# Refining a minibinder against a PemK/MazF toxin

The target was a type II toxin-antitoxin system PemK/MazF family toxin from Sporosarcina sp. BP05.

Target sequence: GRIVNVNYGENVGFEKNLTRPSIIVSVDSSNQSSGNVLVIPMTKKTNKAKGSRPFRLLKSQYLLLKSNYTGLAFDSVVQCEDIRSVSKARLGDLLDTVTEEDMKEIDKRLSYIIGL

Starting binder: QVFSAPKRLPYGKETYEQYLVLVLLLERFIDRLRREIESSGSDSERLEERLRRAEELFEYYYEKFIAAARANRD

Co-folded model of the target and the binder:
Amino acid sequence: GRIVNVNYGENVGFEKNLTRPSIIVSVDSSNQSSGNVLVIPMTKKTNKAKGSRPFRLLKSQYLLLKSNYTGLAFDSVVQCEDIRSVSKARLGDLLDTVTEEDMKEIDKRLSYIIGL
Amino acid sequence: QVFSAPKRLPYGKETYEQYLVLVLLLERFIDRLRREIESSGSDSERLEERLRRAEELFEYYYEKFIAAARANRD
């Protein structure tokens, strides 16, 4: 589970508004043989509490604490429901690596999404 | 919540990408379940049932992925 910046814009370019930290979750063999990788985008915790709405996690979501990850500037919500395949060309800087403990929790959310 | 409504899926590349996501994700879970079953020294009936379900879903989405990939070539 490497955490990398991913460009989600229409064109391959690293514009800040369209770049989000994301977790690579596809297996290494597929990562080597495919031009695409499977990623889960993350958003700032504060984005989940916008307006008068209190902070809330959906069942498909999991919170990563910046205190556990030197590569994260903010507490970040992993949005497993937004999992997607992206071209390797969209991958930017390596920020960090998800701990085994956090990856187990993310896998639980992924299992929930696909009905396992 | 509102997400339970599925995203609209047009034919072509978007359908291909969604099936690719599910195929790759199921590959991850099948690989993990097989390793867990192999390392189990006791009755692994529950894990084997989960593996069977994951393999069924993989076959289903793999066939859709292949069909969508052929449609994209045309």
């Amino acid at each position: 589970g490497r955490i990398v910046n991913v460009n989600y814009g229409e064109n391959v370019g690293f514009e800040k508004n369209l770049t989000r930290p994301s977790i690579i979750v596809s297996v290494d063999s597929s990562n080597q043989s495919s031009g695409n990788v499977l990623v889960i985008p993350m958003t700032k915790k504060t984005n989940k509490a916008k307006g008068s709405r209190p902070f809330r996690l959906l069942k498909s979501q999991y919170l990563l604490l910046k205190s556990n990850y030197t590569g994260l500037a903010f507490d970040s919500v992993v949005q497993c429901e937004d999992i997607r395949s992206v071209s390797k060309a969209r991958l930017g800087d390596l920020l960090d690596t998800v701990t085994e403990e956090d990856m187990k929790e993310i896998d639980k959310r992924l299992s929930y999404i696909i009905g396992l | 919540q509102v997400f339970s409504a599925p995203k609209r899926l047009p034919y072509g590349k978007e359908t291909y990408e969604q099936y690719l996501v599910l195929v790759l994700l199921l590959e991850r879970f099948i690989d993990r379940l097989r390793r867990e079953i192999e390392s189990s020294g006791s009755d692994s009936e529950r894990l084997e049932e989960r593996l069977r379900r994951a393999e069924e879903l993989f076959e289903y989405y793999y066939e859709k992925f292949i069909a969508a990939a052929r449609a994209n070539r045309d």

Every structure and effect described here comes from a model's predictions, not from measurement.

## The binder's two helices

Round 1 paired Glu17Leu with Leu25Phe in the binder's first helix, and computed binding fell sharply. Glu17 had only grazed target Ser85, whereas Leu25 had nestled against target Ile83, Leu110 and Ile114. The variant could not be placed with confidence. A rigid ring may have crowded this hydrophobic patch, but neither substitution was tested alone.

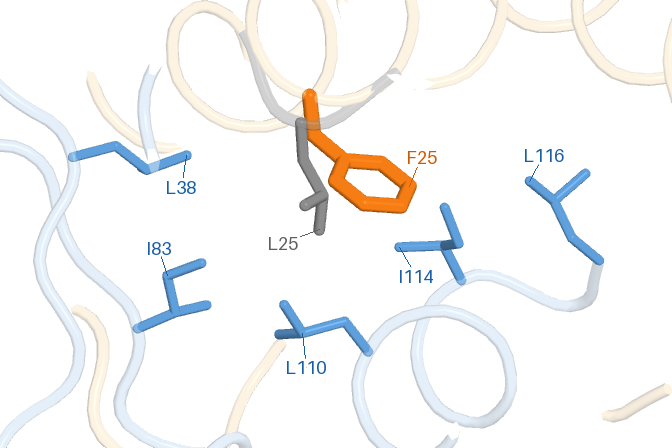
Leu25Phe overlaid on the earlier pose near target Ile83, Leu110 and Ile114, with the old side chain gray, the new one orange and target residues blue. Only one of the repeated predictions is pictured each time, with dashes for its possible hydrogen bonds; the text counts only contacts that most of the models share.

Round 2 combined Phe29Trp in the first helix with Ala54Lys in the second. Computed binding again dropped steeply. Phe29 had lain against target Asp107, Leu110, Ser111, Ile114 and Leu116, and Ala54 against that same Leu116. No reliable pose emerged, perhaps because both replacements added bulk in one region.

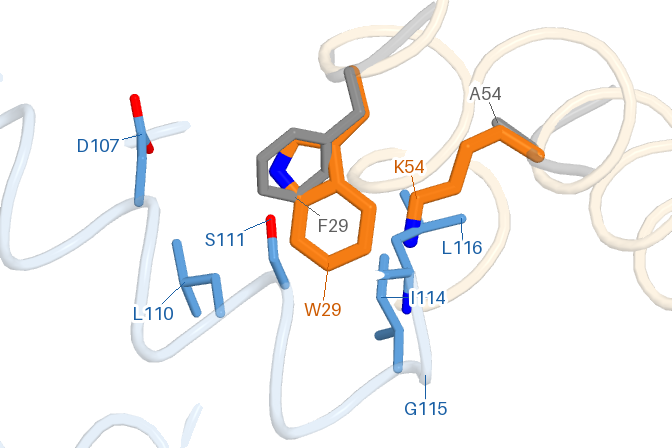
Phe29Trp and Ala54Lys overlaid on the earlier pose, near target Leu110, Ile114 and Leu116.

In round 3, Leu57Lys in the second helix left computed binding about level. Leucine had brushed target Ile114 and Leu116; lysine rested on Gly115 and Leu116 at the end of the target chain, and binder Phe3 picked up target Ile113. These added contacts brought no clear benefit, so the starting sequence remained the working design.

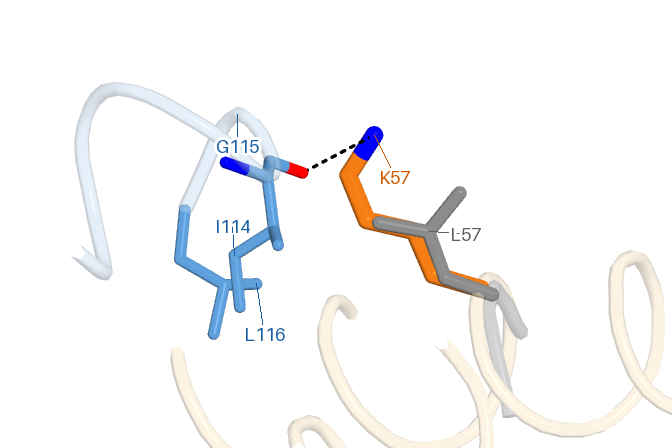
Leu57Lys beside target Ile114, Gly115 and Leu116.

## Around target Val27 and Asp107

Round 4 tried Arg28Tyr in the first helix, and computed binding went up. Arginine had formed a hydrogen bond to the backbone of target Val25 and a salt bridge with Asp107. Tyrosine packed against target Val25, Ser26 and Asp107 and hydrogen-bonded to the aspartate. Its ring plausibly offered a broader packing surface while its hydroxyl preserved a polar link. The substitution entered the working design.

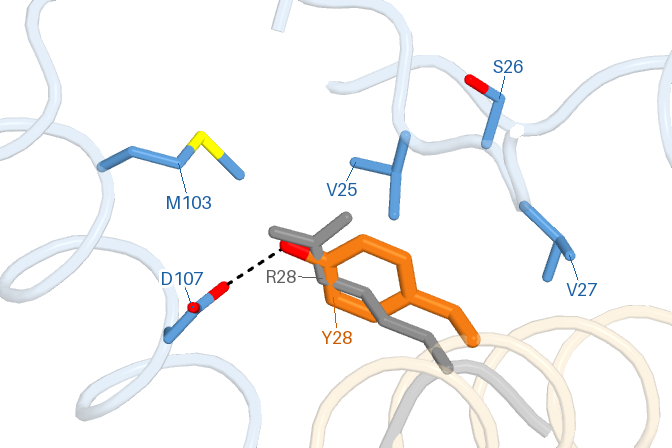
Arg28Tyr among target Val25, Ser26, Val27 and Asp107.

Glu27Gln, one position earlier, made little difference to computed binding in round 5. Both side chains leaned on target Val27, suggesting that the negative charge mattered little. Glu27 stayed.

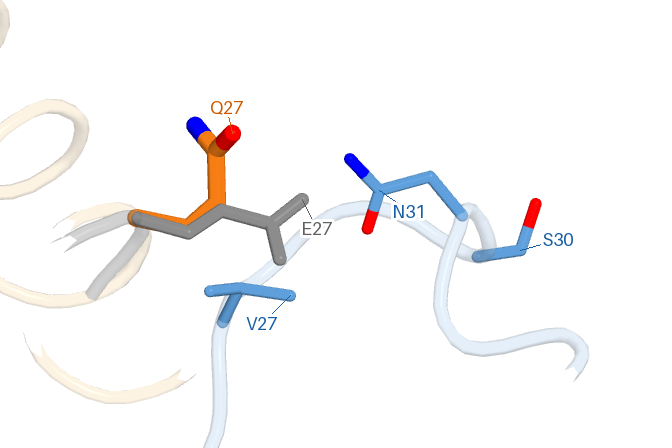
Glu27Gln near target Val27, Ser30 and Asn31.

With Leu25Gln and Phe29Gln in round 6, computed binding went down. Gln25 kept target Leu38, Ile83 and Ile114 but lost Leu110, and Gln29 held only Leu116. Binder Arg32 gained packing on target Asp107 and a hydrogen bond to Ser111, evidently too little to compensate. Polar amides probably suited this largely hydrophobic surface poorly, though their separate effects were unknown. Both were discarded.

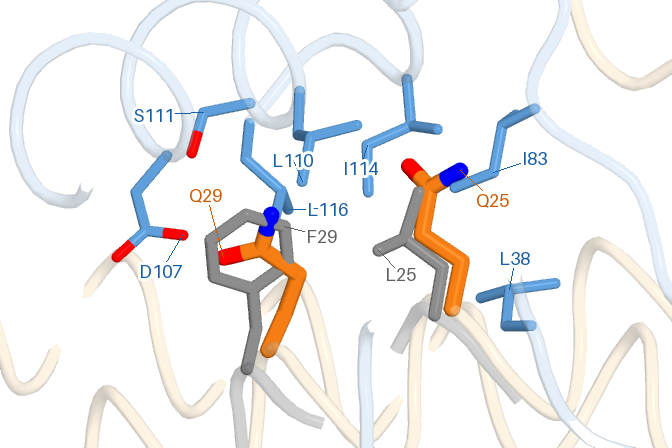
Leu25Gln and Phe29Gln facing target Leu38, Ile83, Leu110, Ile114 and Leu116.

Round 7 introduced Leu20Lys and Arg32Lys, both in the first helix, and raised computed binding. Position 20 skimmed target Asn36 and Ser85 before and after, and Lys32 retained the salt bridge to target Asp107. Binder Tyr28 actually lost its packing on target Ser26. The contacts did not explain the gain, and both lysines were carried forward.

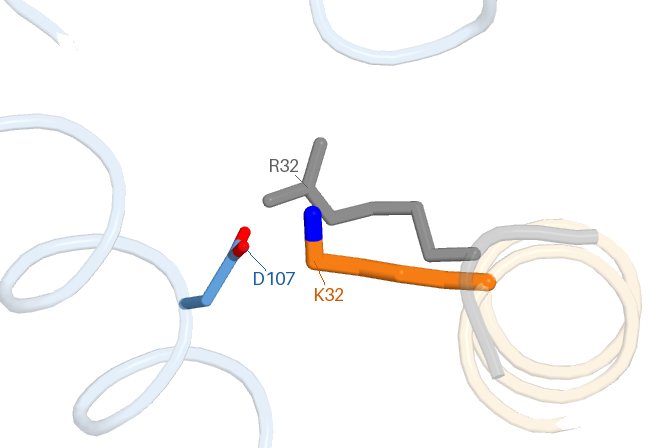
Arg32Lys next to target Asp107.

## The binder's loop and the first helix's packing face

Round 8 joined Arg8His, in a binder loop, to Leu25Tyr. Computed binding plunged. Neither residue at position 8 touched the target consistently. Tyr25 kept target Leu110 and Ile114 but gave up Leu38 and Ile83, and the binder shifted. Its Tyr28 regained target Ser26 but stopped packing on Asp107, while Phe29 left Asp107 and Leu110. A ring too large for the site was the likelier cause, although this was not isolated. The pair was dropped.

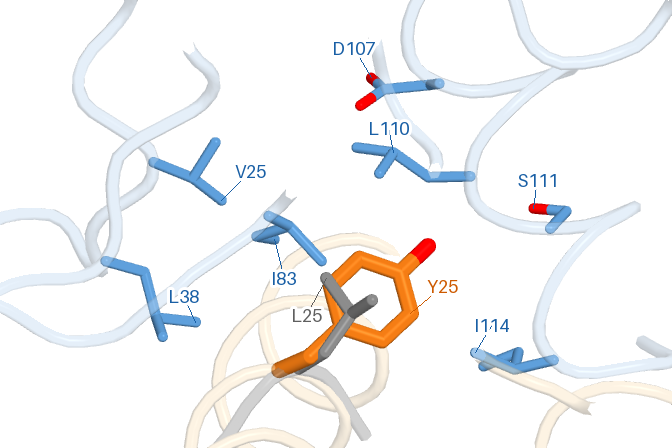
Leu25Tyr amid target Leu38, Ile83, Leu110 and Ile114.

In round 9, Arg8Gly with Lys32Leu held computed binding roughly steady. Gly8 came lightly against target Glu81, which arginine had not, and Leu32 traded the salt bridge for a faint contact with target Asp107. That charge pair therefore appeared dispensable, unless the glycine offset its loss. Neither substitution was kept.

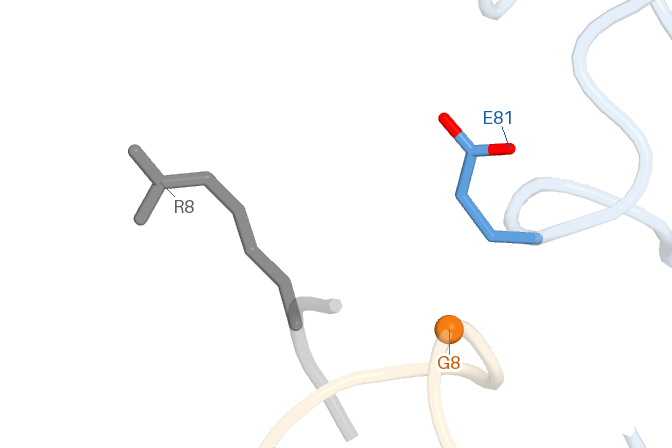
Arg8Gly near target Glu81, with the old binder overlaid on the new pose.

Round 10 brought Leu24Met together with Leu57Lys, and computed binding rose. In the first helix, Leu24 had packed on target Leu38; the longer, more flexible methionine also reached Val37 in the same strand. Lys57 turned glancing contacts into packing on target Gly115 and Leu116. Its neutral showing in round 3 pointed toward the methionine, but the background had since changed, so the credit stayed with the pair. Both joined the working design.

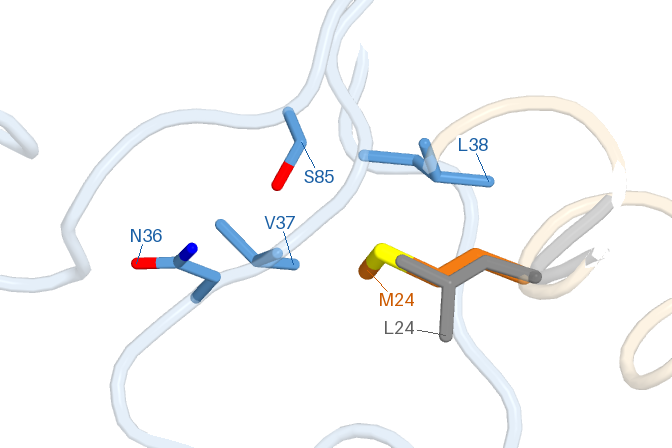
Leu24Met beside target Asn36, Val37, Leu38 and Ser85.

Val2Ile and Val21Ile, in round 11, scarcely moved computed binding. Position 2, in a loop, had no lasting target contact either way. In the first helix, Ile21 added target Ile83 to valine's partners, Leu38 and Arg84. There seemed to be room for the extra carbon but no reward, and both valines stayed.

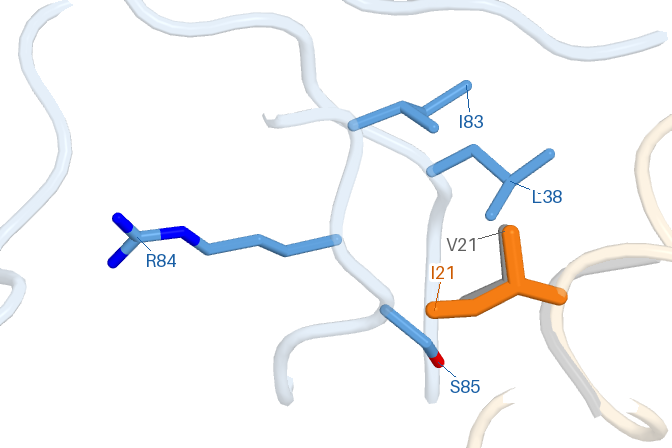
Val21Ile against target Leu38, Ile83 and Arg84.

Round 12 tested Leu25Ile with Lys57Val, which lowered computed binding. Ile25 lost target Leu38 and Leu110, Val57 lost Gly115, and the pose moved. Binder Met24 gained target Ser85 and binder Leu26 gained Leu116, but binder Tyr28, Arg50 and Arg53 let go of target Val27, Ser111 and Leu116, respectively. Isoleucine branches closer to the backbone than leucine, so shape may have mattered as well as hydrophobicity, though the shorter valine could also have contributed. Neither was adopted.

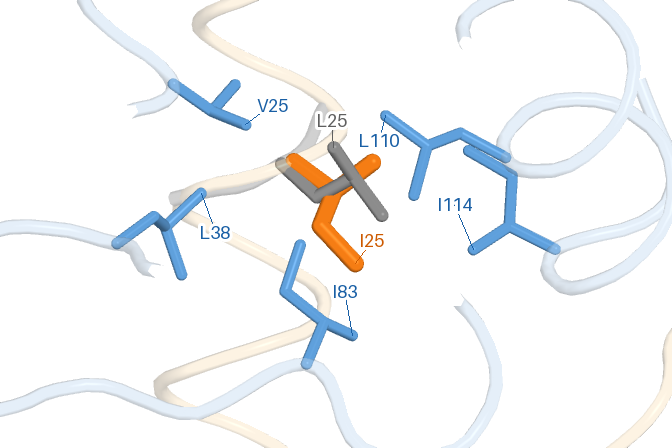
Leu25Ile near target Leu38, Ile83, Leu110 and Ile114.

## Binder positions 27 to 31

Phe29Trp returned alone in round 13, and computed binding declined. Tryptophan kept target Asp107, Ser111, Ile114 and Leu116 but missed Leu110. The larger ring probably fitted less comfortably against this target helix, so Phe29 stayed.

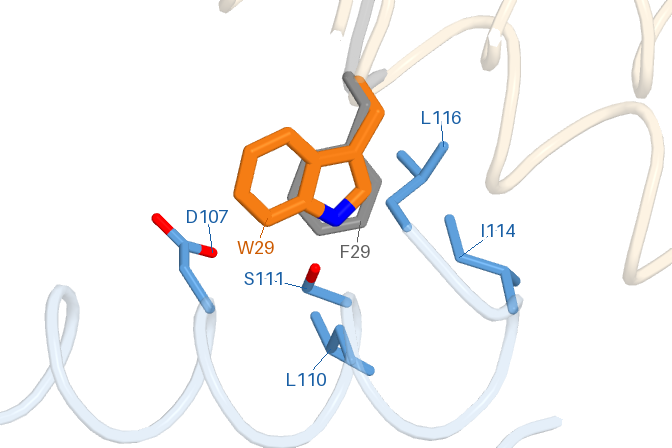
Phe29Trp against target Asp107, Leu110, Ser111, Ile114 and Leu116.

Round 14 revisited Glu27Gln, and computed binding was essentially unchanged. Glutamate had lightly touched target Val27 and Ser30, glutamine only Val27, while binder Phe3 gained target Ile83. Position 27 again looked peripheral and was left as it was.

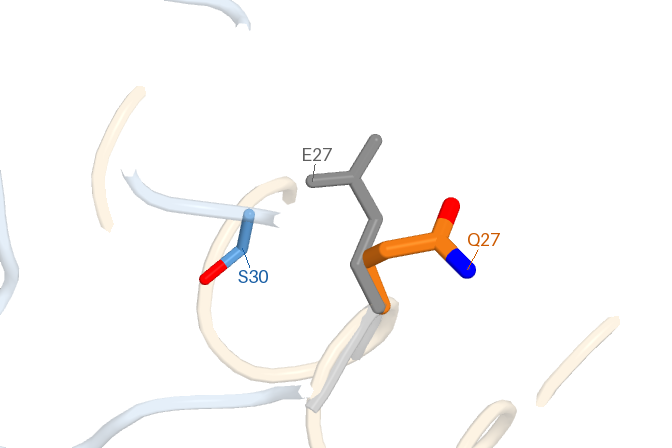
Glu27Gln near target Ser30.

Round 15 made the substitution Tyr28Gly, sending computed binding far down. Tyrosine had covered target Val25, Ser26, Val27 and Asp107 and hydrogen-bonded to the last. Glycine made no persistent contact, and the binder changed position. This suggested that Tyr28, which was retained, anchored the pose, although glycine can also destabilize a helix.

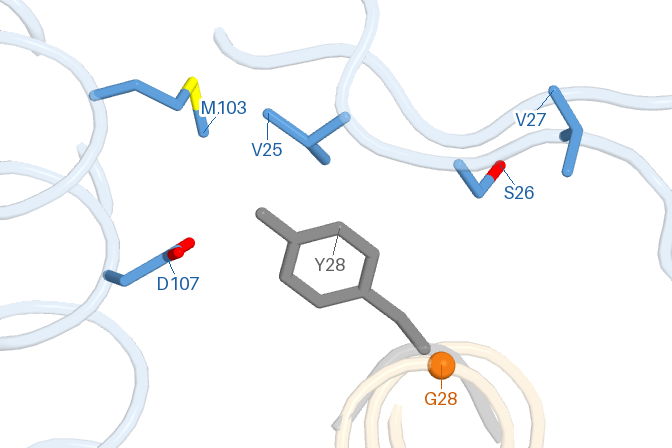
Tyr28Gly facing target Val25, Ser26, Val27 and Asp107.

Asp31Asn, further along the first helix, had no clear effect on computed binding in round 16. Aspartate had rested on target Val27; asparagine merely brushed Ser29, and binder Met24 gained target Asn36. The charge seemed unimportant at this edge, and Asp31 remained.

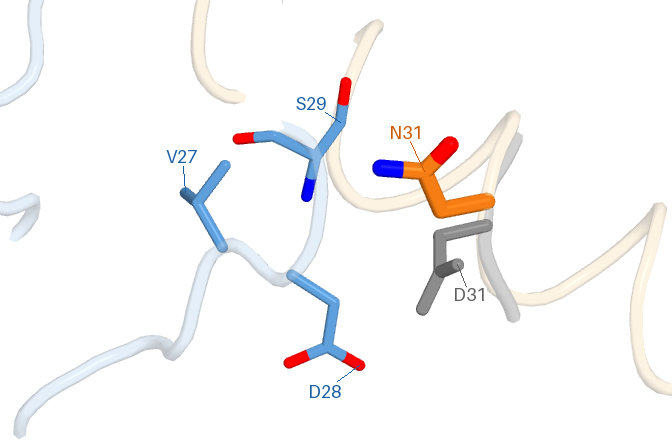
Asp31Asn near target Val27, Asp28 and Ser29.

In round 17, Phe29Ile left computed binding about where it was. Isoleucine kept only target Ile114. Binder Leu25 exchanged target Leu38 for Ile113, and binder Tyr28 and Arg50 lost target Val27 and Ser111, respectively. The contacts did not explain why so much loss was tolerated, and they cautioned against blaming tryptophan's result on Leu110 alone. Phe29 was kept.

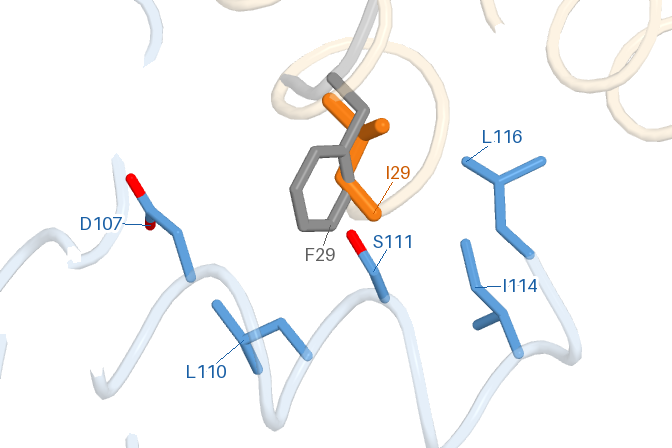
Phe29Ile near target Leu110, Ile114 and Leu116.

## The whole interface

The best design was the one from round 10, carrying Leu20Lys, Leu24Met, Arg28Tyr, Arg32Lys and Leu57Lys. Its computed binding stood far above the starting binder's, with a confidently predicted interface.

Final binder: QVFSAPKRLPYGKETYEQYKVLVMLLEYFIDKLRREIESSGSDSERLEERLRRAEEKFEYYYEKFIAAARANRD

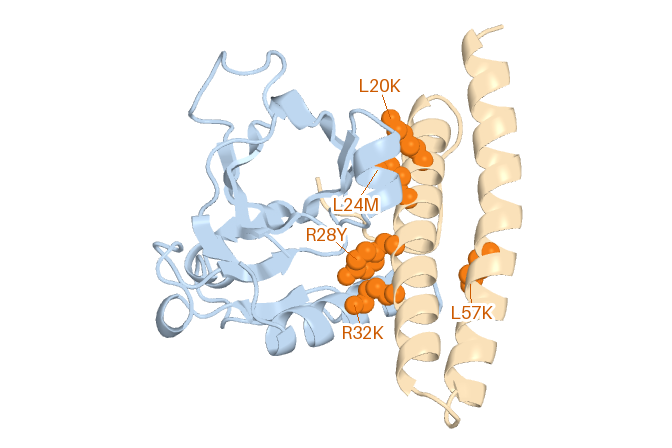
The final complex, with the target pale blue, the binder pale orange and side chains that differ from the start as orange spheres.

The predictions favor a binder whose first helix lays hydrophobic side chains across target Leu38, Ile83, Leu110, Ile114 and Leu116. At binder position 25 they favor leucine: every variant with an aromatic, polar or differently branched replacement did worse, though each carried a second substitution. Position 29 suits a medium-sized hydrophobic residue, phenylalanine or isoleucine. Position 28 is best served by tyrosine, packing on the target's Val25 to Val27 loop and hydrogen-bonding to Asp107.

Around this core, the predictions support Met24 on target Val37 and Leu38 together with Lys57 on target Gly115 and Leu116, and Lys20 together with Lys32. Negative charge at binder positions 27 and 31 appears optional. The choices to avoid are glycine at 28, tryptophan at 29, glutamines at both 25 and 29, and probably any aromatic ring at 25.